# Editing a nanobody against a Tsukamurella DNA-binding protein

The target was an excisionase-family DNA binding domain-containing protein from Tsukamurella, possibly just one domain of it.

Target sequence: MTTTQTNPSTTSDIDELRSRAAISIPRAGEILGISRANAYSLADRGELPSIALGGRRLVPTAALRAMLGVEA

Starting nanobody: EVQLVESGGGVVQPGGSLRLSCAASGSSISFKLMAWYRQAPGKQRELVALIGIDDNTKSADSVKGRFTISRVNAKDTVYLQMNSLRPEDTALYYCYMNPALSRENPGYWGQGTLVTVSS

Co-folded model of the target and the binder:
């Protein structure tokens, strides 16, 4: 197994935001360039939108697309 | 009120470098998502690079390893260092700022700065 770390890519991030309805809080942070710890802190304060689903908190991808300016 | 003004565009030869600047007025860029987009003639606008509120950066596959986004919060300025430029990088480059993460409008756009890569 290679030790090459996958570099962050906006290309695949945008594809994910268009194909999925919601994603995890840490993943949303990665897409927005926010640390994992800060992403949870923002979600706890209601500054990163999240929904509760089956005991998990997820971030709607429509909200992320709006934040990034992608939907236009 | 809030304005983003890009500069630094121009005509360069393939393999050359340019540094784009985006100066913000009417708002601080601290703790805000900043990004560069580009649009080539006949193509859709493409996210090129972003820098998040924690200064983590990301870039598109097409520019990875060649373009670097950065910012100096004290100057309210975001930069895009473009190295090893190629003809396909020719586009109008736009600065984008999202001042709010959770509920606000899509954010603010600059008017763009033109980069032409040609021999």
């Amino acid at each position: 197994m290679t030790t090459t770390q996958t570099n962050p890519s906006t290309t695949s991030d945008i594809d994910e935001l268009r194909s999925r309805a919601a994603i995890s809080i840490p993943r949303a942070g990665e897409i927005l360039g926010i640390s994992r710890a800060n992403a949870y802190s923002l979600a706890d304060r209601g500054e990163l939108p999240s929904i509760a689903l089956g005991g998990r908190r997820l971030v709607p991808t429509a909200a992320l697309r709006a934040m990034l300016g992608v939907e236009a | 009120e809030v304005q983003l003004v890009e500069s630094g565009g121009g005509v360069v030869q393939p393999g050359g470098s340019l540094r784009l600047s985006c100066a913000a007025s009417g708002s601080s860029i601290s703790f805000k998502l900043m990004a560069w987009y580009r649009q080539a003639p006949g193509k859709q606008r493409e996210l090129v690079a972003l820098i998040g509120i924690d200064d983590n950066t990301k870039s598109a596959d097409s520019v990875k390893g060649r373009f670097t986004i950065s910012r100096v919060n004290a100057k309210d300025t975001v930069y895009l260092q473009m190295n090893s430029l190629r003809p396909e990088d020719t586009a109008l480059y736009y600065c984008y700022m999202n001042p709010a993460l959770s509920r606000e409008n899509p954010g603010y756009w600059g008017q763009g700065t033109l980069v032409t890569v040609s021999s």

The site spanned three stretches of the target: Asn7 to Ile14, Arg27 to Leu42, and Met67 to Gly69. The nanobody met them mainly with its CDR2 and CDR3 loops and neighboring framework. All structures and binding outcomes here were computed, not measured.

Each round edited the template, meaning the best design so far. Numbering is sequential along each chain, and residues belong to the nanobody unless marked as the target's.

Round 1. The variant with Ala100 to Ile and Leu101 to Ser, both in CDR3, looked like a better predicted binder and became the template. Ile100 settled against target Leu42 and Met67, where alanine had made no lasting contact. Ser101 gave up leucine's packing on target Ile34 and Leu42, while Arg103 gained target Gly46 and Glu47. Hydrophobic bulk may have been better placed at position 100.

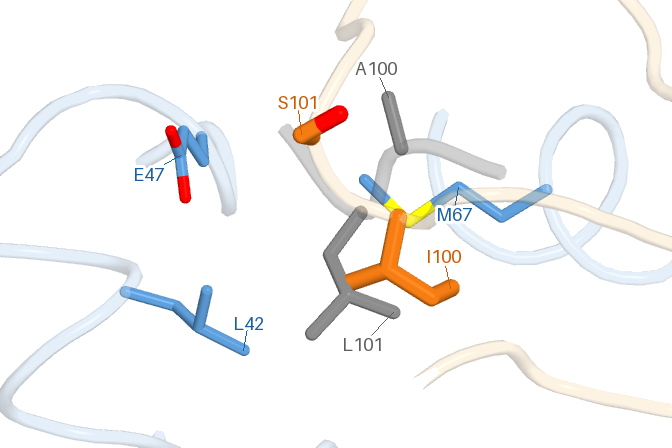
Ala100 to Ile and Leu101 to Ser near target Leu42, Glu47 and Met67 (blue), with old side chains (gray) overlaid on the new pose and new ones in orange. Each close-up shows one of several predicted models, with close polar atoms joined by dashes; a bond that most other predictions lack is treated as absent in the text.

Round 2. Gly52 to Asn, Thr57 to Gln and Lys58 to Phe in CDR2, with Tyr96 to Ile in CDR3, sent predicted affinity sharply down. No reliable pose emerged. Phenylalanine could not have kept Lys58's salt bridge to target Asp13, nor isoleucine Tyr96's hydrogen bonds to the target backbone, and either loss may have mattered.

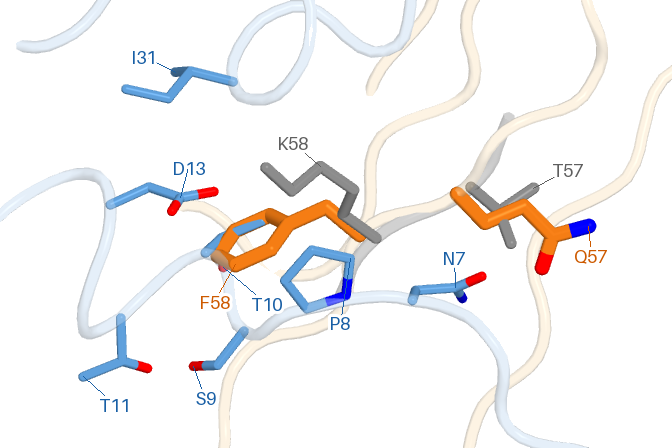
Lys58 to Phe and Thr57 to Gln, placed on the earlier pose near target Asn7, Asp13 and Ile31.

Round 3. Under Leu50 to Ile in CDR2 and Tyr96 to Asp, the interface was predicted to become far weaker, with no dependable pose. Leu50 had rested on target Thr10, and Tyr96 on target Met67 through Gly69. A short, negative aspartate probably suited those backbone carbonyls poorly.

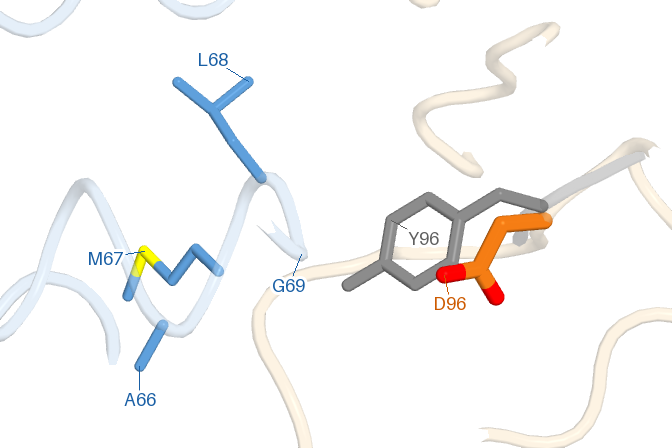
Tyr96 to Asp, placed on the earlier pose beside target Ala66 through Gly69.

Round 4. Tyr96 to His and Arg103 to Leu, applied to CDR3, yielded a much looser predicted binder whose placement was uncertain. Histidine may have been too short to replace the tyrosine hydroxyl, and leucine's side chain could not reproduce Arg103's hydrogen bond to the backbone of target Gly46.

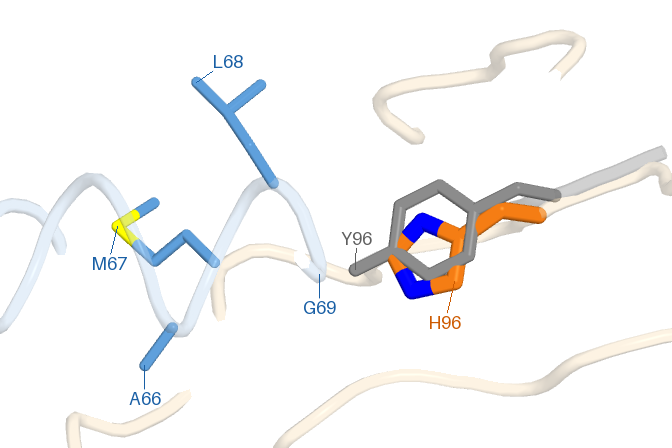
Tyr96 to His beside target Ala66 through Gly69.

Round 5. The computed outcome of Gly52 to Trp, Asp54 to Ile, Asn56 to Ala and Thr57 to Ala, all in CDR2, was a large loss. Tryptophan reached hydrophobic target residues including Leu32, Ile34 and Met67, but the pose shifted and Asp54's hydrogen bonds to target Ser35 and Asn38 vanished. The added packing apparently could not compensate.

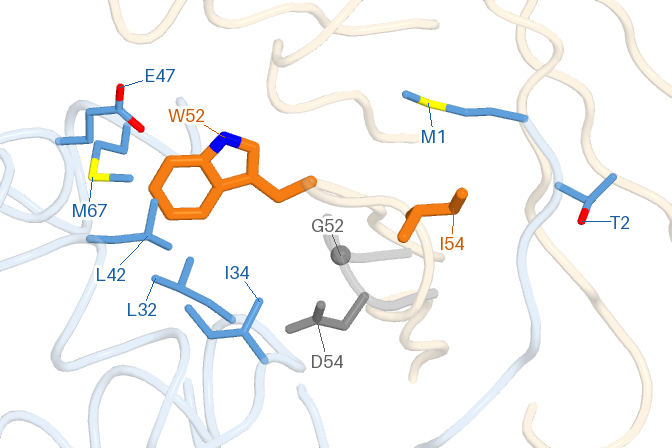
Gly52 to Trp and Asp54 to Ile with target Leu32, Ile34, Leu42 and Met67.

Round 6. The variant with Leu33 to Ile in CDR1, plus Gly52 to Phe and Ser59 to Asp in CDR2, looked far worse in prediction. It could not be placed with confidence. Gly52 had lain close to target Leu32 and Gly33, so a ring there may have displaced the loop, whose Ser59 had bonded to target Thr10.

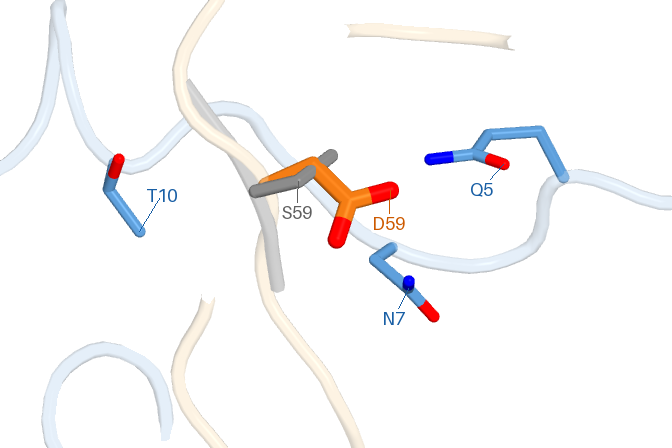
Ser59 to Asp, placed on the earlier pose near target Gln5, Asn7 and Thr10.

Round 7. With Gly52 to Ala and Asp54 to Asn, predicted affinity fell steeply. Alanine touched target Gly33, and Asn54 bonded to that residue's backbone, abandoning aspartate's bonds to target Ser35 and Asn38. That polar patch may need a carboxylate, whose oxygens can both accept hydrogen bonds, though the added methyl could also have been responsible.

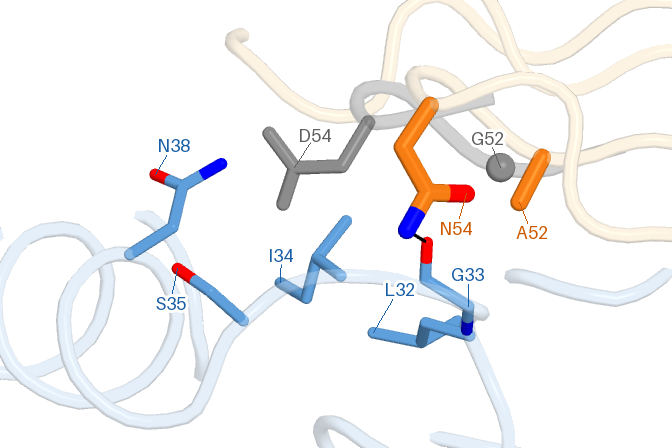
Asp54 to Asn and Gly52 to Ala near target Gly33, Ser35 and Asn38.

Round 8. Under Leu33 to Ile, Ile100 to His and Ser101 to His, the modelled interface became weaker. Ile33 still met target Leu32, but neither histidine found a steady partner. Losing Ile100's hydrophobic contact with target Leu42 and Met67 was a plausible cause, as was Arg103's release of target Gly46.

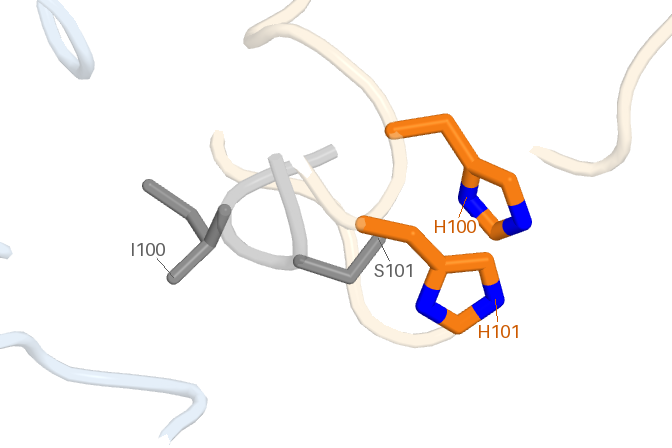
Ile100 to His and Ser101 to His, with the old binder overlaid on the new pose and no target residue near enough to draw.

Round 9. Phe31 to Asp in CDR1, with Pro99 to Glu, Ser102 to Thr and Asn105 to His in CDR3, yielded a tighter predicted binder, which became the template. Unlike asparagine, His105 bonded to the backbone of target Glu47 and lay against target Pro49 and Met67. Thr102 only grazed target Glu47, and Asp31 and Glu99 made no lasting contact. Histidine was thus the likeliest contributor, though it was not tested alone.

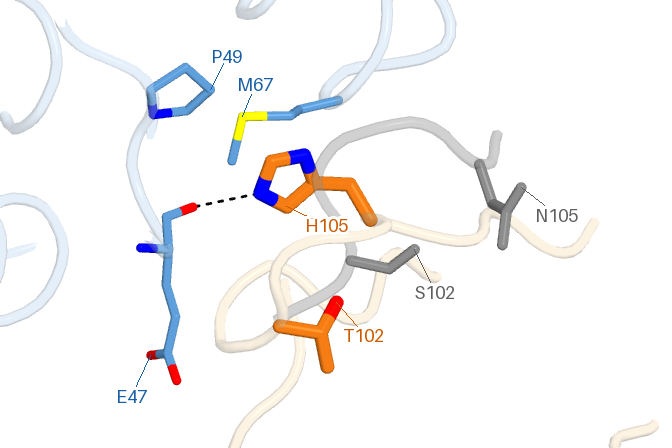
Asn105 to His and Ser102 to Thr near target Glu47, Pro49 and Met67, with the old binder overlaid on the new pose.

Round 10. The predicted result of Gly52 to Thr, Ser59 to Tyr, Ile100 to Phe and Ser101 to Val was a large loss. Yet Phe100 covered target Leu32, Leu42 and Met67, Thr52 bonded to target Gly33, and Tyr59 kept its backbone bond to target Thr10. The cost may have arisen nearby, as Leu33 left target Leu32 and Asp54 lost part of its hold on target Ser35.

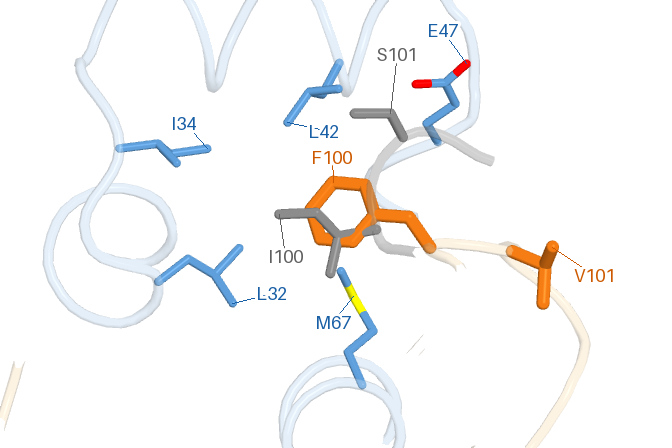
Ile100 to Phe and Ser101 to Val near target Leu32, Leu42 and Met67.

Round 11. The variant with Ile29 to Val in CDR1, plus Ser101 to Thr and Gly107 to Ser in CDR3, looked like a better predicted binder and was carried forward. Thr101 packed against target Leu42, which serine had only brushed, plausibly thanks to its extra methyl group. The other edits made no steady contact, although indirect effects remained possible.

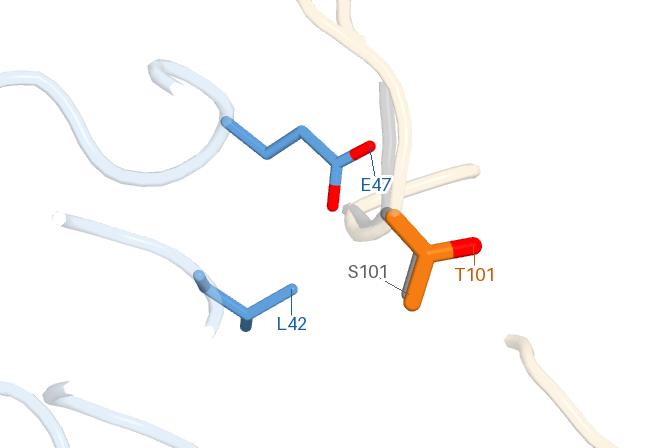
Ser101 to Thr beside target Leu42 and Glu47.

Round 12. Gly52 to Ala, Asn56 to Thr, Thr57 to Gly and Arg103 to Ile lowered predicted affinity. Arg103 had bonded to the backbone of target Arg45 and lain along target Gly46 and Glu47, a pair that isoleucine merely skimmed. Asp54 also lost a bond to target Ser35, so both loops may have contributed.

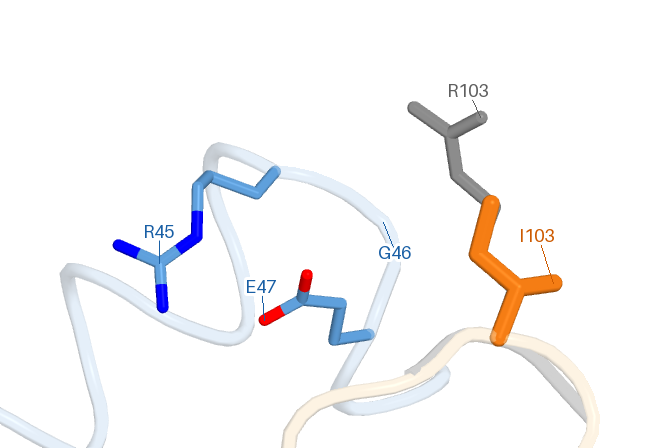
Arg103 to Ile beside target Arg45, Gly46 and Glu47.

Round 13. Under Ser59 to Pro, Thr101 to Lys, Thr102 to Glu and Arg103 to Lys, the interface was expected to weaken. Lys101 traded packing on target Leu42 for a probably repulsive approach to target Arg45. Lys103 kept arginine's packing but not its hydrogen bond, and Pro59 retained only the backbone-to-backbone link with target Thr10.

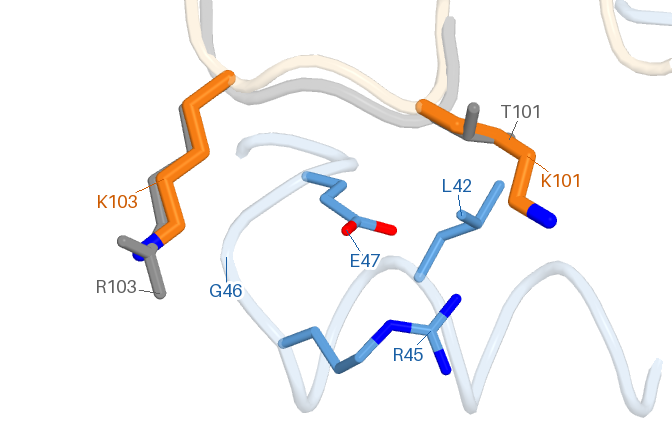
Arg103 to Lys and Thr101 to Lys near target Leu42 and Arg45 through Glu47.

Round 14. Asp54 to Tyr and Lys58 to Arg in CDR2, with Asn98 to Val and Thr102 to Asp in CDR3, yielded a far looser predicted binder. Without a trustworthy pose, the cause was uncertain. Removing Asp54's bonds to target Ser35 and Asn38, along with Asn98's bond to the backbone of target Met67, may have unseated both loops.

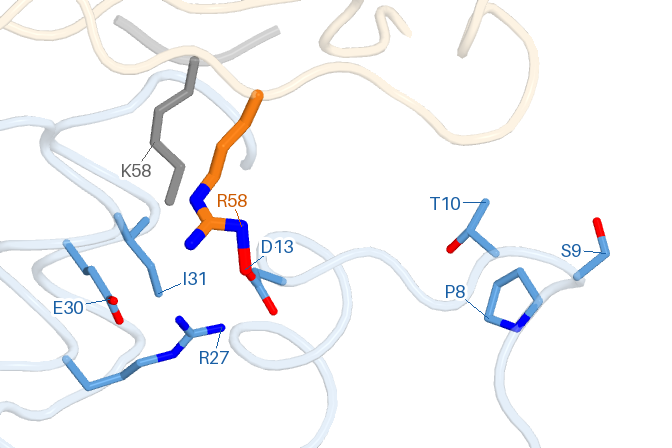
Lys58 to Arg near target Asp13, Arg27, Glu30 and Ile31.

Round 15. The computed outcome of Leu33 to Pro, Gly52 to Lys, Ile53 to Leu and Thr101 to Glu was a severe loss, with no convincing pose. Leu33, Ile53 and Thr101 had rested on target Leu32, Ile34 and Leu42, respectively. New charges probably suited this hydrophobic patch badly, and proline may have distorted the nanobody's backbone.

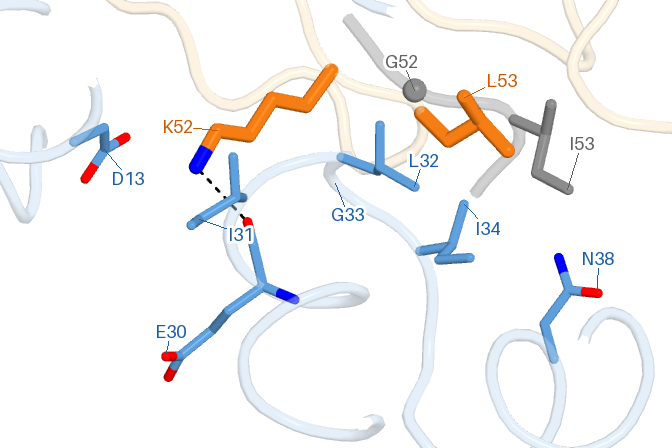
Gly52 to Lys and Ile53 to Leu near target Leu32, Gly33, Ile34 and Asn38.

Round 16. The variant with Ile53 to Thr, Tyr96 to Leu and His105 to Asn looked like a far worse predicted binder. Leu96 touched only target Leu68 and lost tyrosine's bonds to the backbone of target Ala66, Met67 and Gly69. Asn105 kept the bond to target Glu47 but lost target Pro49. Thr53 exchanged packing on target Ile34 for a bond to target Asn38, apparently too little to compensate.

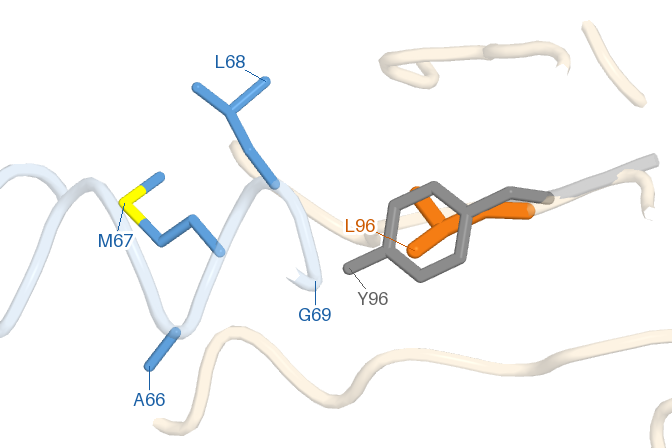
Tyr96 to Leu beside target Ala66 through Gly69.

The best design came from round 11 and was predicted to bind far better than the start. It carried Ile29 to Val, Phe31 to Asp, Pro99 to Glu, Ala100 to Ile, Leu101 to Thr, Ser102 to Thr, Asn105 to His and Gly107 to Ser.

Final sequence: EVQLVESGGGVVQPGGSLRLSCAASGSSVSDKLMAWYRQAPGKQRELVALIGIDDNTKSADSVKGRFTISRVNAKDTVYLQMNSLRPEDTALYYCYMNEITTREHPSYWGQGTLVTVSS

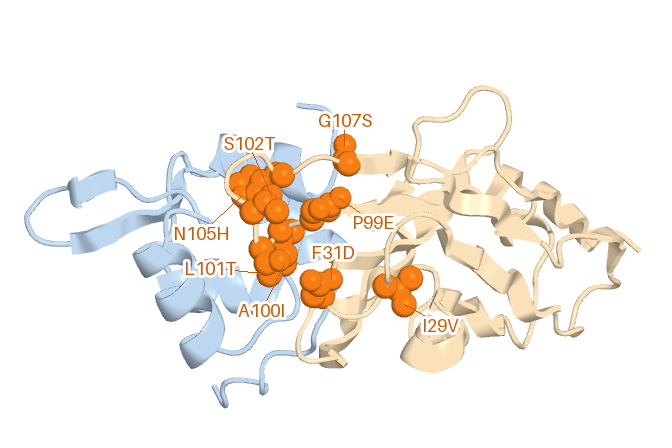
The final complex, with the target pale blue, the nanobody pale orange and side chains that differ from the start as orange spheres.

Because edits always came in groups, lessons about single positions were inferences. The predictions favored keeping the polar anchors: Asp54 against target Ser35 and Asn38, Lys58 against target Asp13, and Tyr96 and Asn98 donating hydrogen bonds to the backbone around target Met67. The backbone of Ser59 through Asp61 held target Thr10 and Thr11, while aliphatic Leu33 and Ile53 covered target Leu32 and Ile34.

In CDR3, the predictions favored a branched hydrophobic residue at 100 for target Met67, a compact threonine at 101 for target Leu42, and arginine at 103 and histidine at 105 to reach the backbone of target Arg45 through Glu47. They argued against positive charge at 101 and against replacing Asp54, Tyr96 or Arg103. Position 52 appeared best left as glycine, since every variant with a side chain there fared worse, even when it added contacts.